# Designing a nanobody against a DUF4288 domain-containing protein

The target is a DUF4288 domain-containing protein from Pseudomonadota, and the sequence used here may be a single domain of it.

Target sequence: MPLEQHIYEFSLYNSEVRDLIQAGERHNQLDDGWADQRYIQVRAQDEAKAKTEIERRYPERKGYVYSSVIKFDD

Starting nanobody (VHH, 125 residues): QVQLQESGGGLVQAGGSLRLSCAASGRVSDISLMGWFRKAPGKEREFVAAILLSIDRIYYADSVKGRFAFSRDNAKNTVYLQMNSLKPEDTAVYYCVAMDISKSLSLSSSAFTYWGQGTQVTVSS

Modelled complex:
Amino acid sequence: MPLEQHIYEFSLYNSEVRDLIQAGERHNQLDDGWADQRYIQVRAQDEAKAKTEIERRYPERKGYVYSSVIKFDD
Amino acid sequence: QVQLQESGGGLVQAGGSLRLSCAASGRVSDISLMGWFRKAPGKEREFVAAILLSIDRIYYADSVKGRFAFSRDNAKNTVYLQMNSLKPEDTAVYYCVAMDISKSLSLSSSAFTYWGQGTQVTVSS
Repeated sequence: MPLEQHIYEFSLYNSEVRDLIQAGERHNQLDDGWADQRYIQVRAQDEAKAKTEIERRYPERKGYVYSSVIKFDD
Repeated sequence: QVQLQESGGGLVQAGGSLRLSCAASGRVSDISLMGWFRKAPGKEREFVAAILLSIDRIYYADSVKGRFAFSRDNAKNTVYLQMNSLKPEDTAVYYCVAMDISKSLSLSSSAFTYWGQGTQVTVSS
């Protein structure tokens, strides 16, 4: 059964890294780039499934902050 | 309500450049995305470029990447599209577009709430 897929782009950063960098320190596990927005594309059937997938990789409880999501329809 | 006023279209030879401008007025704080679509005769409206205002993320259609450059002037609520290396295939009416903040974010033409009058760009060979 073919499942229709779409590309969703999430914009996110890590607040723990951002706070540490602003204090002149470094996060012990994550690189400094996580203090700035990153753009990650996920292919999924709908936005809810895309969000479920990306949250497994970048969970909010570990300091990741989701700023936006956009669907590519074209 | 939001009003969009375009300028900068015209006739140019292939390989040439044009710069489109679009000034937004009215309730501009209610806009989430601002950008450009184009419509050529016999074709559907095609996404060209847009900016997500909250994080300054710019999106381009693959057909214009590397040739067109999107920018904005926040003080004037104005966006620009610098179109370089123009081809006859770029001939179209270009519409400034904006999305109301209440809409789910999408680059589909149907998601854009506000449309300008359009400005003709004609690229001769």

The site on the target comprises strand residues Glu9, Ser11, Tyr39 and Ser67 through Phe72, with Gln37 and Asp73 in loops. Both chains are numbered sequentially, without an antibody numbering scheme. All structures and outcomes here are computed predictions, and binding has not been measured.

Each trial makes one or more substitutions in the parent, the best design so far, and is compared with it. Substitutions carry forward only when a new parent is named.

## Trial 1: L33T

Binder Leu33, in CDR1, rests against target Ile70. What happens when a smaller, more polar threonine replaces it?

Result: The variant is predicted to bind worse and cannot be placed reliably. Threonine may offer too little nonpolar surface to cover Ile70.

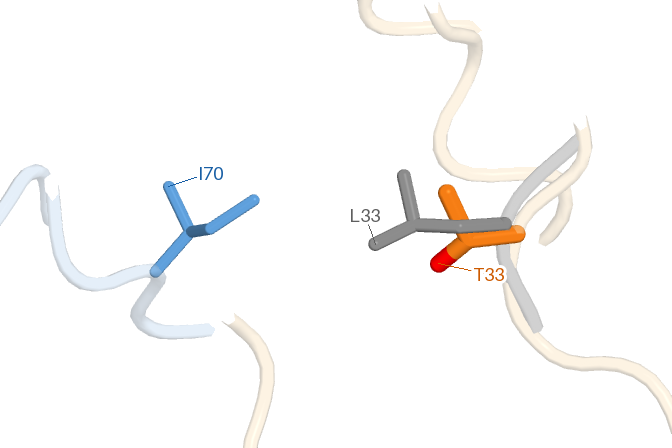
L33T beside target Ile70, with the old side chain in gray, the new one in orange and the target residue in blue. Dashes in these pictures mark polar contacts in a single prediction; only those that persist from model to model count as bonds in the text.

## Trial 2: F112Y

Binder Phe112, in CDR3, has no consistent contact with the target. Does adding a hydroxyl to its ring matter?

Result: The substitution is predicted to be neutral. Tyrosine also makes no lasting contact, which probably explains the indifference.

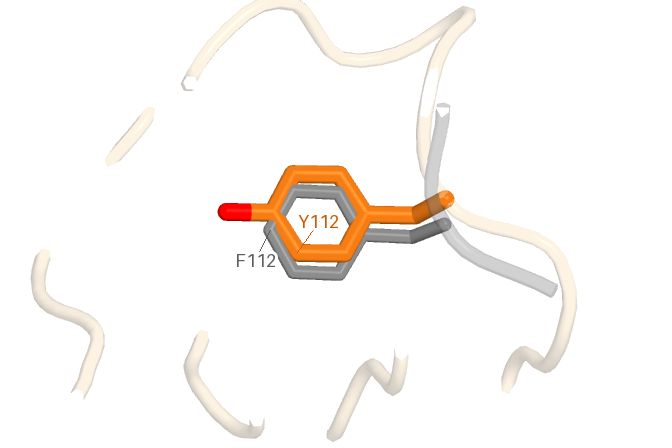
F112Y, with no target residue near enough to be drawn.

## Trial 3: L107Y

In CDR3, binder Leu107 lies against target Ile70 and Phe72, and its backbone hydrogen-bonds to that of Lys71. How does tyrosine fare here?

Result: The modelled interface deteriorates, leaving no dependable pose. A rigid ring may be too bulky where the two backbones run so close.

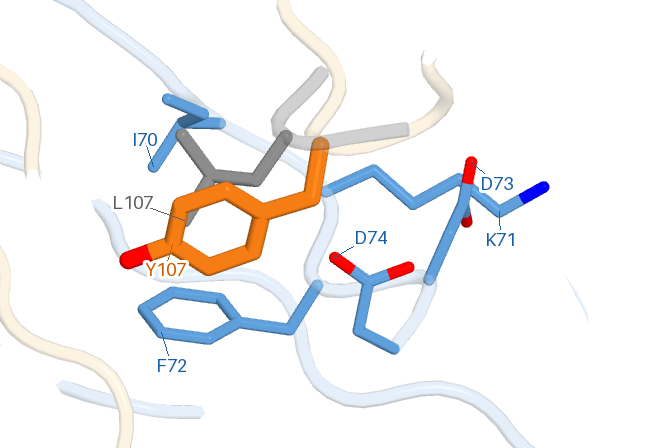
L107Y laid onto the parent's pose, with target Ile70 through Asp74.

## Trial 4: S108N

Binder Ser108, in CDR3, sits against target Asp73. What does the larger amide of asparagine do?

Result: Predicted binding is about the same. The variant's placement is uncertain, so its contacts offer no explanation.

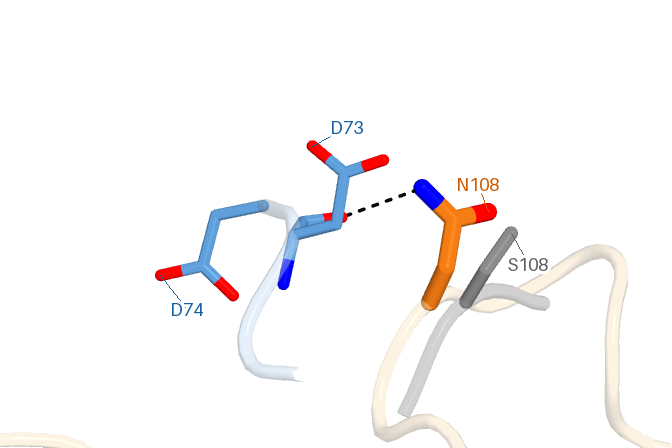
S108N with target Asp73 and Asp74.

## Trial 5: L52R + S106T

Binder Leu52 in CDR2 grazes target Ser68, while binder Ser106 in CDR3 brushes target Ile70 and Lys71. What follows when they become arginine and threonine?

Result: The pair is expected to reduce affinity, and no clear binding mode emerges. A long, charged arginine may fit poorly, but either substitution could be responsible.

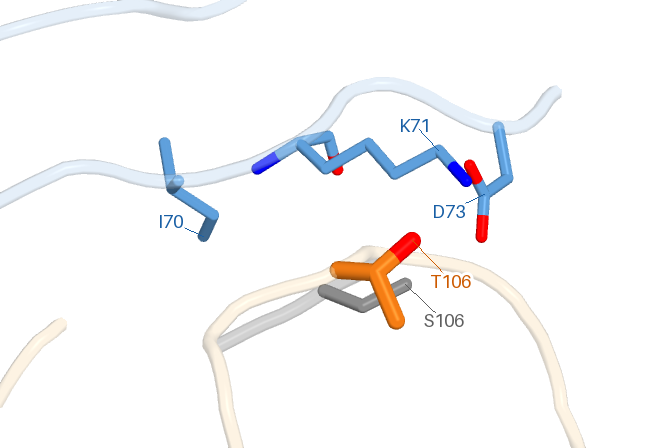
S106T laid onto the parent's pose, with target Ile70, Lys71 and Asp73.

## Trial 6: L52F + I55L

In the binder's CDR2, Leu52 skims target Ser68, and Ile55 lightly touches target Ser11, Gln37, Tyr39, Ser67 and Ser68. Do phenylalanine at 52 and leucine at 55 make a difference?

Result: Together they are predicted to be neutral. Binder Phe52 settles against target Ser68, and binder Leu55 against target Gln37. Pressing nonpolar groups onto these polar residues may bring little reward.

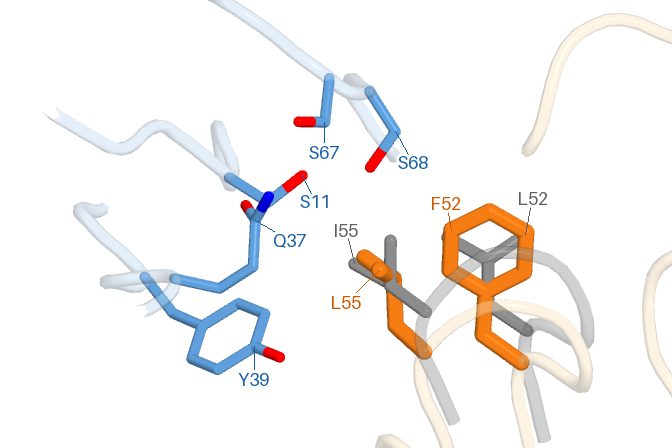
L52F + I55L with target Ser11, Gln37, Tyr39, Ser67 and Ser68.

## Trial 7: S106A

Binder Ser106 makes only glancing contact with target Ile70 and Lys71. What happens when alanine removes its hydroxyl?

Result: Expected affinity is essentially unchanged. The hydroxyl seems dispensable, although the pose is too uncertain to show why.

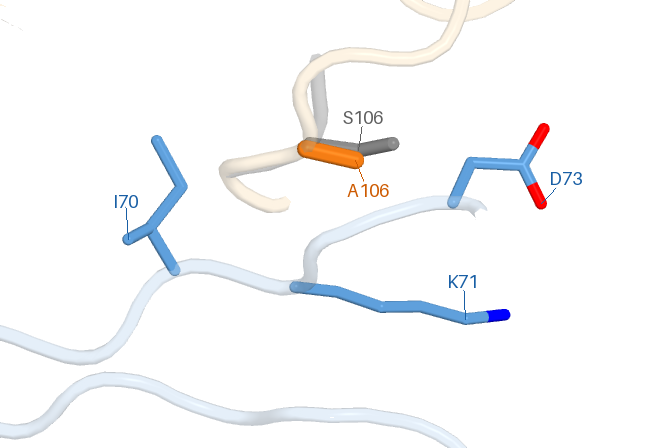
S106A with target Ile70, Lys71 and Asp73.

## Trial 8: R57Q

Binder Arg57, in CDR2, forms a salt bridge with target Glu9 and leans on Tyr39. What is the effect of glutamine?

Result: The substitution is predicted to be deleterious, and the binder finds no well-defined position. Glutamine is shorter and uncharged, so losing the salt bridge is the likely cost.

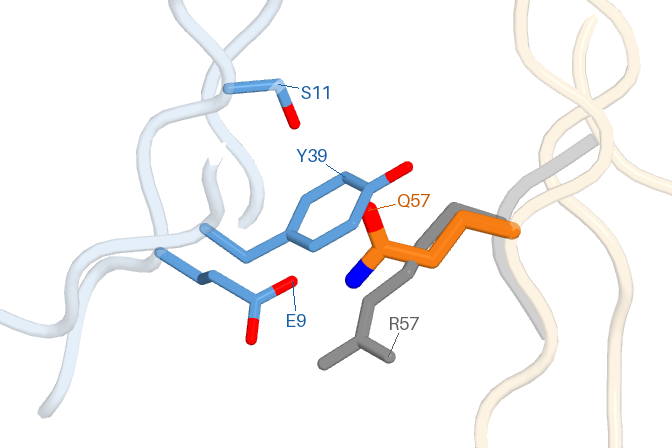
R57Q laid onto the parent's pose, with target Glu9, Ser11 and Tyr39.

## Trial 9: L107T

Binder Leu107 covers target Ile70 and Phe72 while pairing with the Lys71 backbone. How does a small, branched threonine compare?

Result: The modelled interface improves, and this variant becomes the parent. Thr107 keeps the Lys71 bond and the Phe72 contact, gives up Ile70, and adds a hydrogen bond to the backbone of target Asp73. Elsewhere, packing is lost between binder Leu33 and target Ile70, and between binder Tyr59 (CDR2) and target Glu9. The new bond, perhaps helped by threonine's preference for an extended backbone, appears to outweigh these losses.

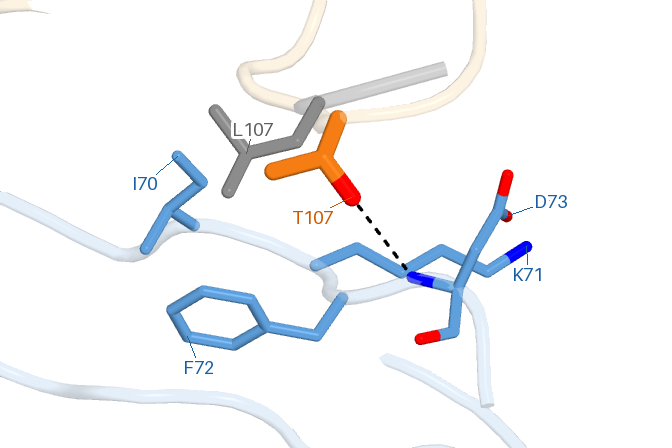
L107T with target Ile70, Lys71, Phe72 and Asp73.

## Trial 10: L52F

Binder Leu52 still only grazes target Ser68. What does phenylalanine do alone in the new parent?

Result: This variant is predicted to bind worse. Phe52 presses against Ser68, but binder Tyr59 loses its hydrogen bond to target Glu9. The ring may shift CDR2 enough to disturb a more valuable interaction.

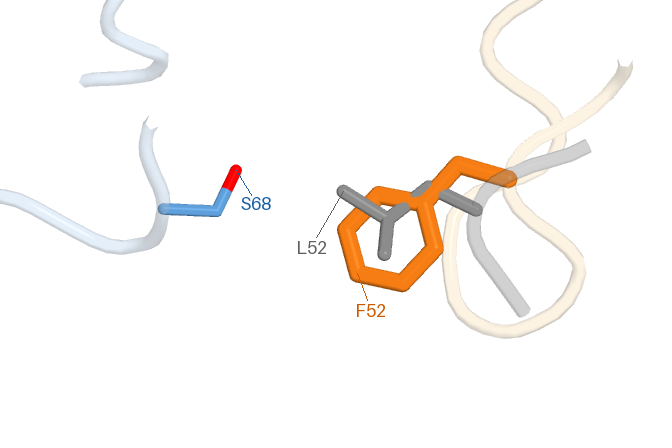
L52F with target Ser68.

## Trial 11: L105F

Binder Leu105, in CDR3, nestles against target Val69 and Ile70 and shares a backbone hydrogen bond with Lys71. How does an aromatic side chain fare?

Result: The modelled interface deteriorates sharply, with no trustworthy pose. Phenylalanine may be too wide to let the backbones pair.

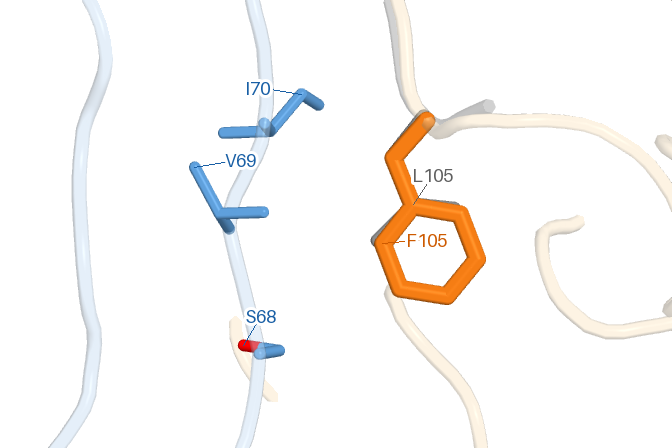
L105F with target Ser68, Val69 and Ile70.

## Trial 12: T107H

Binder Thr107 hydrogen-bonds to the target backbone at Lys71 and Asp73 and touches Phe72. What happens with histidine, which is also polar?

Result: Histidine is expected to reduce affinity greatly, and the complex is poorly defined. As with tyrosine, the ring probably fits badly, whatever its capacity for hydrogen bonding.

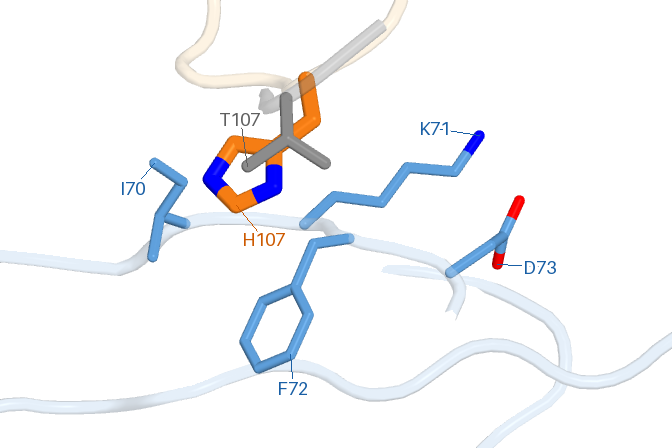
T107H with target Ile70, Lys71, Phe72 and Asp73.

## Trial 13: L52D + S108D

Binder Leu52 brushes target Ser68, and binder Ser108 contacts target Asp73. What if both become aspartate?

Result: The pair is predicted to be strongly deleterious and yields no reliable pose. Repulsion between binder Asp108 and target Asp73 is plausible, as is a cost for burying charge at 52, but the effects cannot be separated.

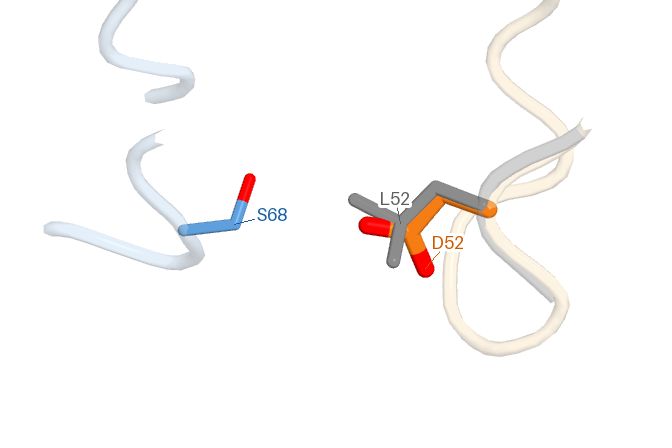
L52D laid onto the parent's pose, with target Ser68.

## Trial 14: R57Q

Binder Arg57 still pairs with target Glu9 and rests on Tyr39. Does glutamine behave differently now that the parent carries Thr107?

Result: Again the variant is predicted to bind worse, and its placement is doubtful. The same outcome in both backgrounds suggests that the charge pair matters.

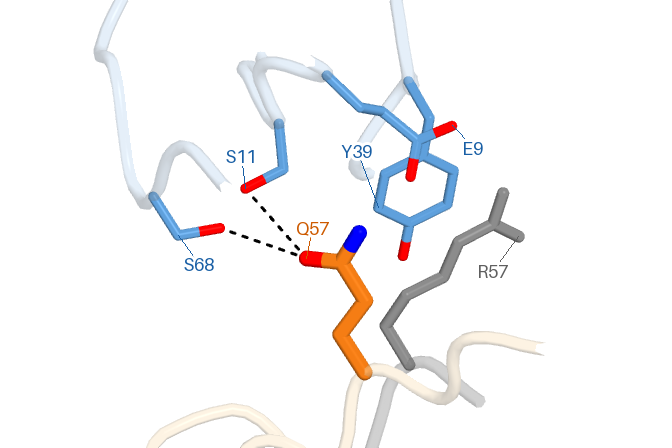
R57Q with target Glu9, Ser11, Tyr39 and Ser68.

## Trial 15: L33Y + I55L

Binder Leu33 now only skims target Ile70, while binder Ile55 brushes target Ser11, Tyr39, Ser67 and Ser68. What do tyrosine at 33 and leucine at 55 bring?

Result: The modelled interface deteriorates markedly, and no convincing pose remains. Crowding by tyrosine is one possibility, although a contribution from I55L cannot be excluded.

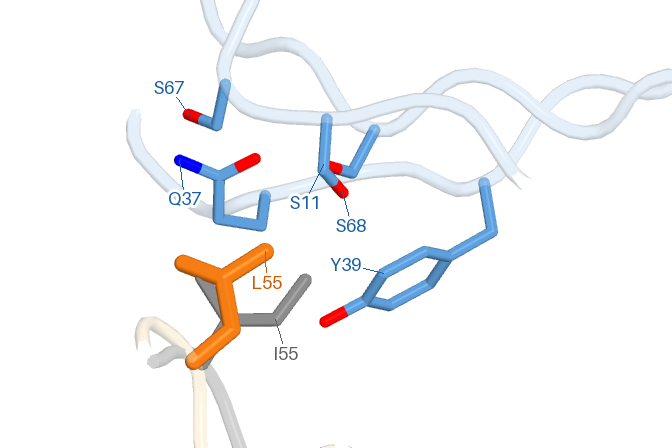
I55L with target Ser11, Gln37, Tyr39, Ser67 and Ser68.

## Trial 16: L52I + L105Q

Binder Leu52 scarcely reaches target Ser68. Binder Leu105 lies on target Val69 and Ile70 and pairs with the Lys71 backbone. What happens with isoleucine at 52 and glutamine at 105?

Result: The pair is expected to enhance affinity greatly, and the variant becomes the parent. Ile52 packs against target Ile70. Gln105 retains the Ile70 contact and the Lys71 bond, and it hydrogen-bonds to target Ser68 and the Val69 backbone. Binder Tyr59 also regains its packing against target Glu9. Glutamine's amide probably satisfies polar groups on the strand that leucine cannot, while isoleucine supplies nonpolar cover. Neither substitution is tested alone, so the credit belongs to the pair.

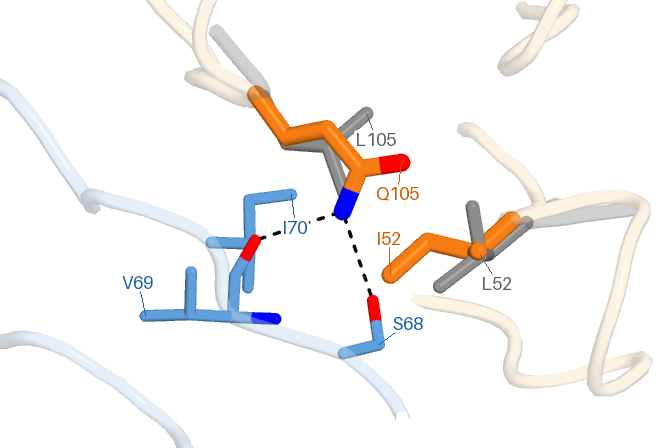
L52I + L105Q with target Ser68, Val69 and Ile70.

## Trial 17: I52D + Q105L

Binder Ile52 and Gln105 both touch target Ile70, and Gln105 bonds to target Ser68, Val69 and Lys71. What follows from aspartate at 52 and a return to leucine at 105?

Result: The variant is predicted to bind far worse. Asp52 trades Ile70 packing for a hydrogen bond to Ser68. Leu105 rests on Val69 and Ile70 and keeps the Lys71 backbone bond, but the amide's bonds are gone. Binder Tyr59 loses both its hydrogen bond and its packing with target Glu9. Aspartate's new bond apparently cannot repay these combined losses.

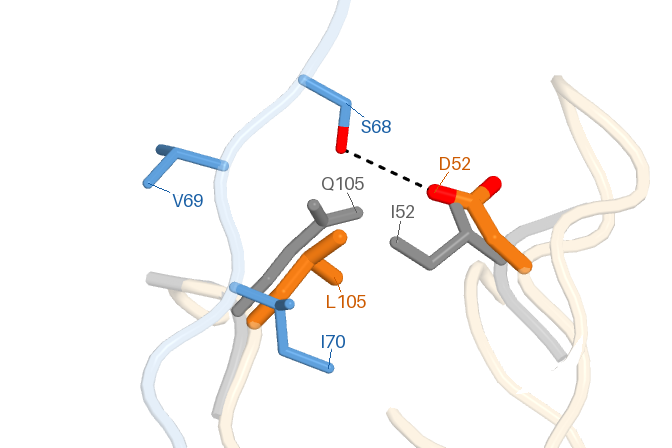
I52D + Q105L with target Ser68, Val69 and Ile70.

## Trial 18: I55L + R57V

Binder Ile55 lightly contacts target Ser11, Tyr39, Ser67 and Ser68, while binder Arg57 engages target Glu9 and Tyr39. How do leucine at 55 and valine at 57 fare?

Result: The combination is predicted to be highly deleterious, and the binder cannot be positioned with confidence. Valine cannot form the salt bridge, a likely cause given the R57Q results, though I55L may contribute.

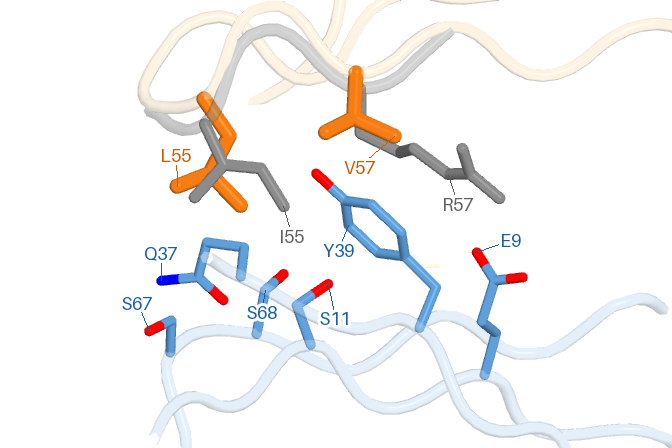
I55L + R57V laid onto the parent's pose, with target residues including Glu9, Gln37 and Tyr39.

## Trial 19: I101K

Binder Ile101, in CDR3, makes no persistent contact with the target. Does a charged lysine change anything?

Result: The substitution is predicted to be beneficial, and the variant becomes the parent. Lys101 has no stable target contact either, so contacts do not explain the gain. Lysine might suit an exposed position or favor the acidic target from a distance, but both ideas are speculative.

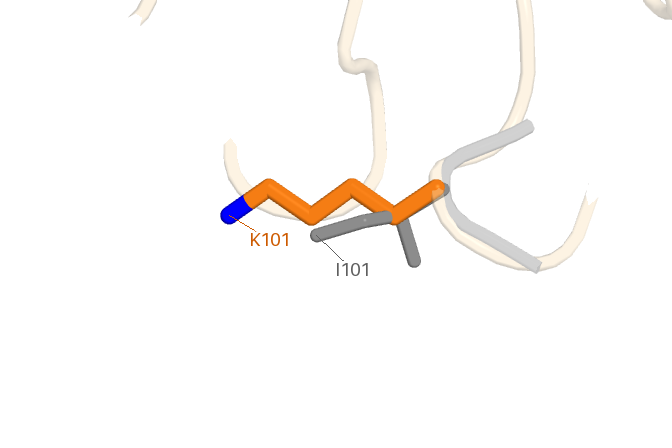
I101K, with no target residue near enough to be drawn.

## The final design

The best design overall carries L52I + I101K + L105Q + L107T. It is predicted to bind far better than the starting nanobody, with moderate confidence in the modelled interface.

Final sequence: QVQLQESGGGLVQAGGSLRLSCAASGRVSDISLMGWFRKAPGKEREFVAAIILSIDRIYYADSVKGRFAFSRDNAKNTVYLQMNSLKPEDTAVYYCVAMDKSKSQSTSSSAFTYWGQGTQVTVSS

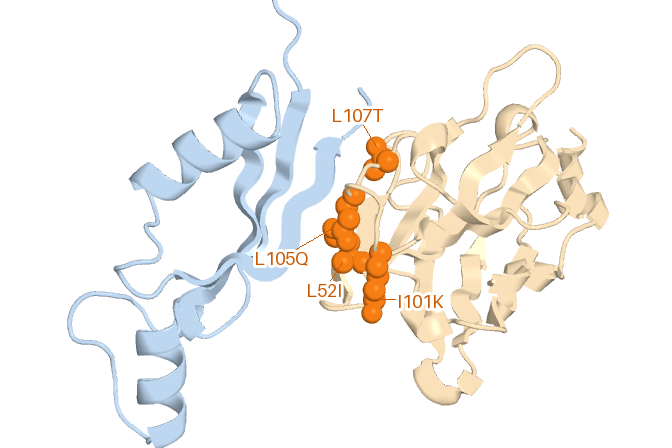
The whole final complex, with the target in pale blue, the binder in pale orange and side chains that differ from the start as orange spheres.

## What this target wants from a binder

The predictions favor a CDR3 that runs along the target from Ser68 to Asp73, with binder positions 105 and 107 bonded backbone to backbone with target Lys71. The preferred side chains add hydrogen bonds of their own: a compact threonine at 107 reaches the Asp73 backbone, and glutamine at 105 reaches Ser68 and the Val69 backbone. Glutamine is favored together with a nonpolar isoleucine at binder position 52, which covers target Ile70. Binder Ser108 rests against target Asp73, and lysine is preferred at binder position 101 for reasons that remain unclear.

In CDR2, the predictions favor keeping the positive charge of Arg57 against target Glu9 and Tyr39. Binder Tyr59 hydrogen-bonds to Glu9 and packs against target Ile70 and Phe72. It is never substituted, but variants modelled as losing that bond fare worse.

The predictions disfavor rings at binder positions 105 and 107, uncharged replacements for Arg57, and threonine at 33, while phenylalanine at 52 brings no gain. Charge at 52, aspartate at 108 and tyrosine at 33 also look worth avoiding, although that evidence comes only from paired substitutions.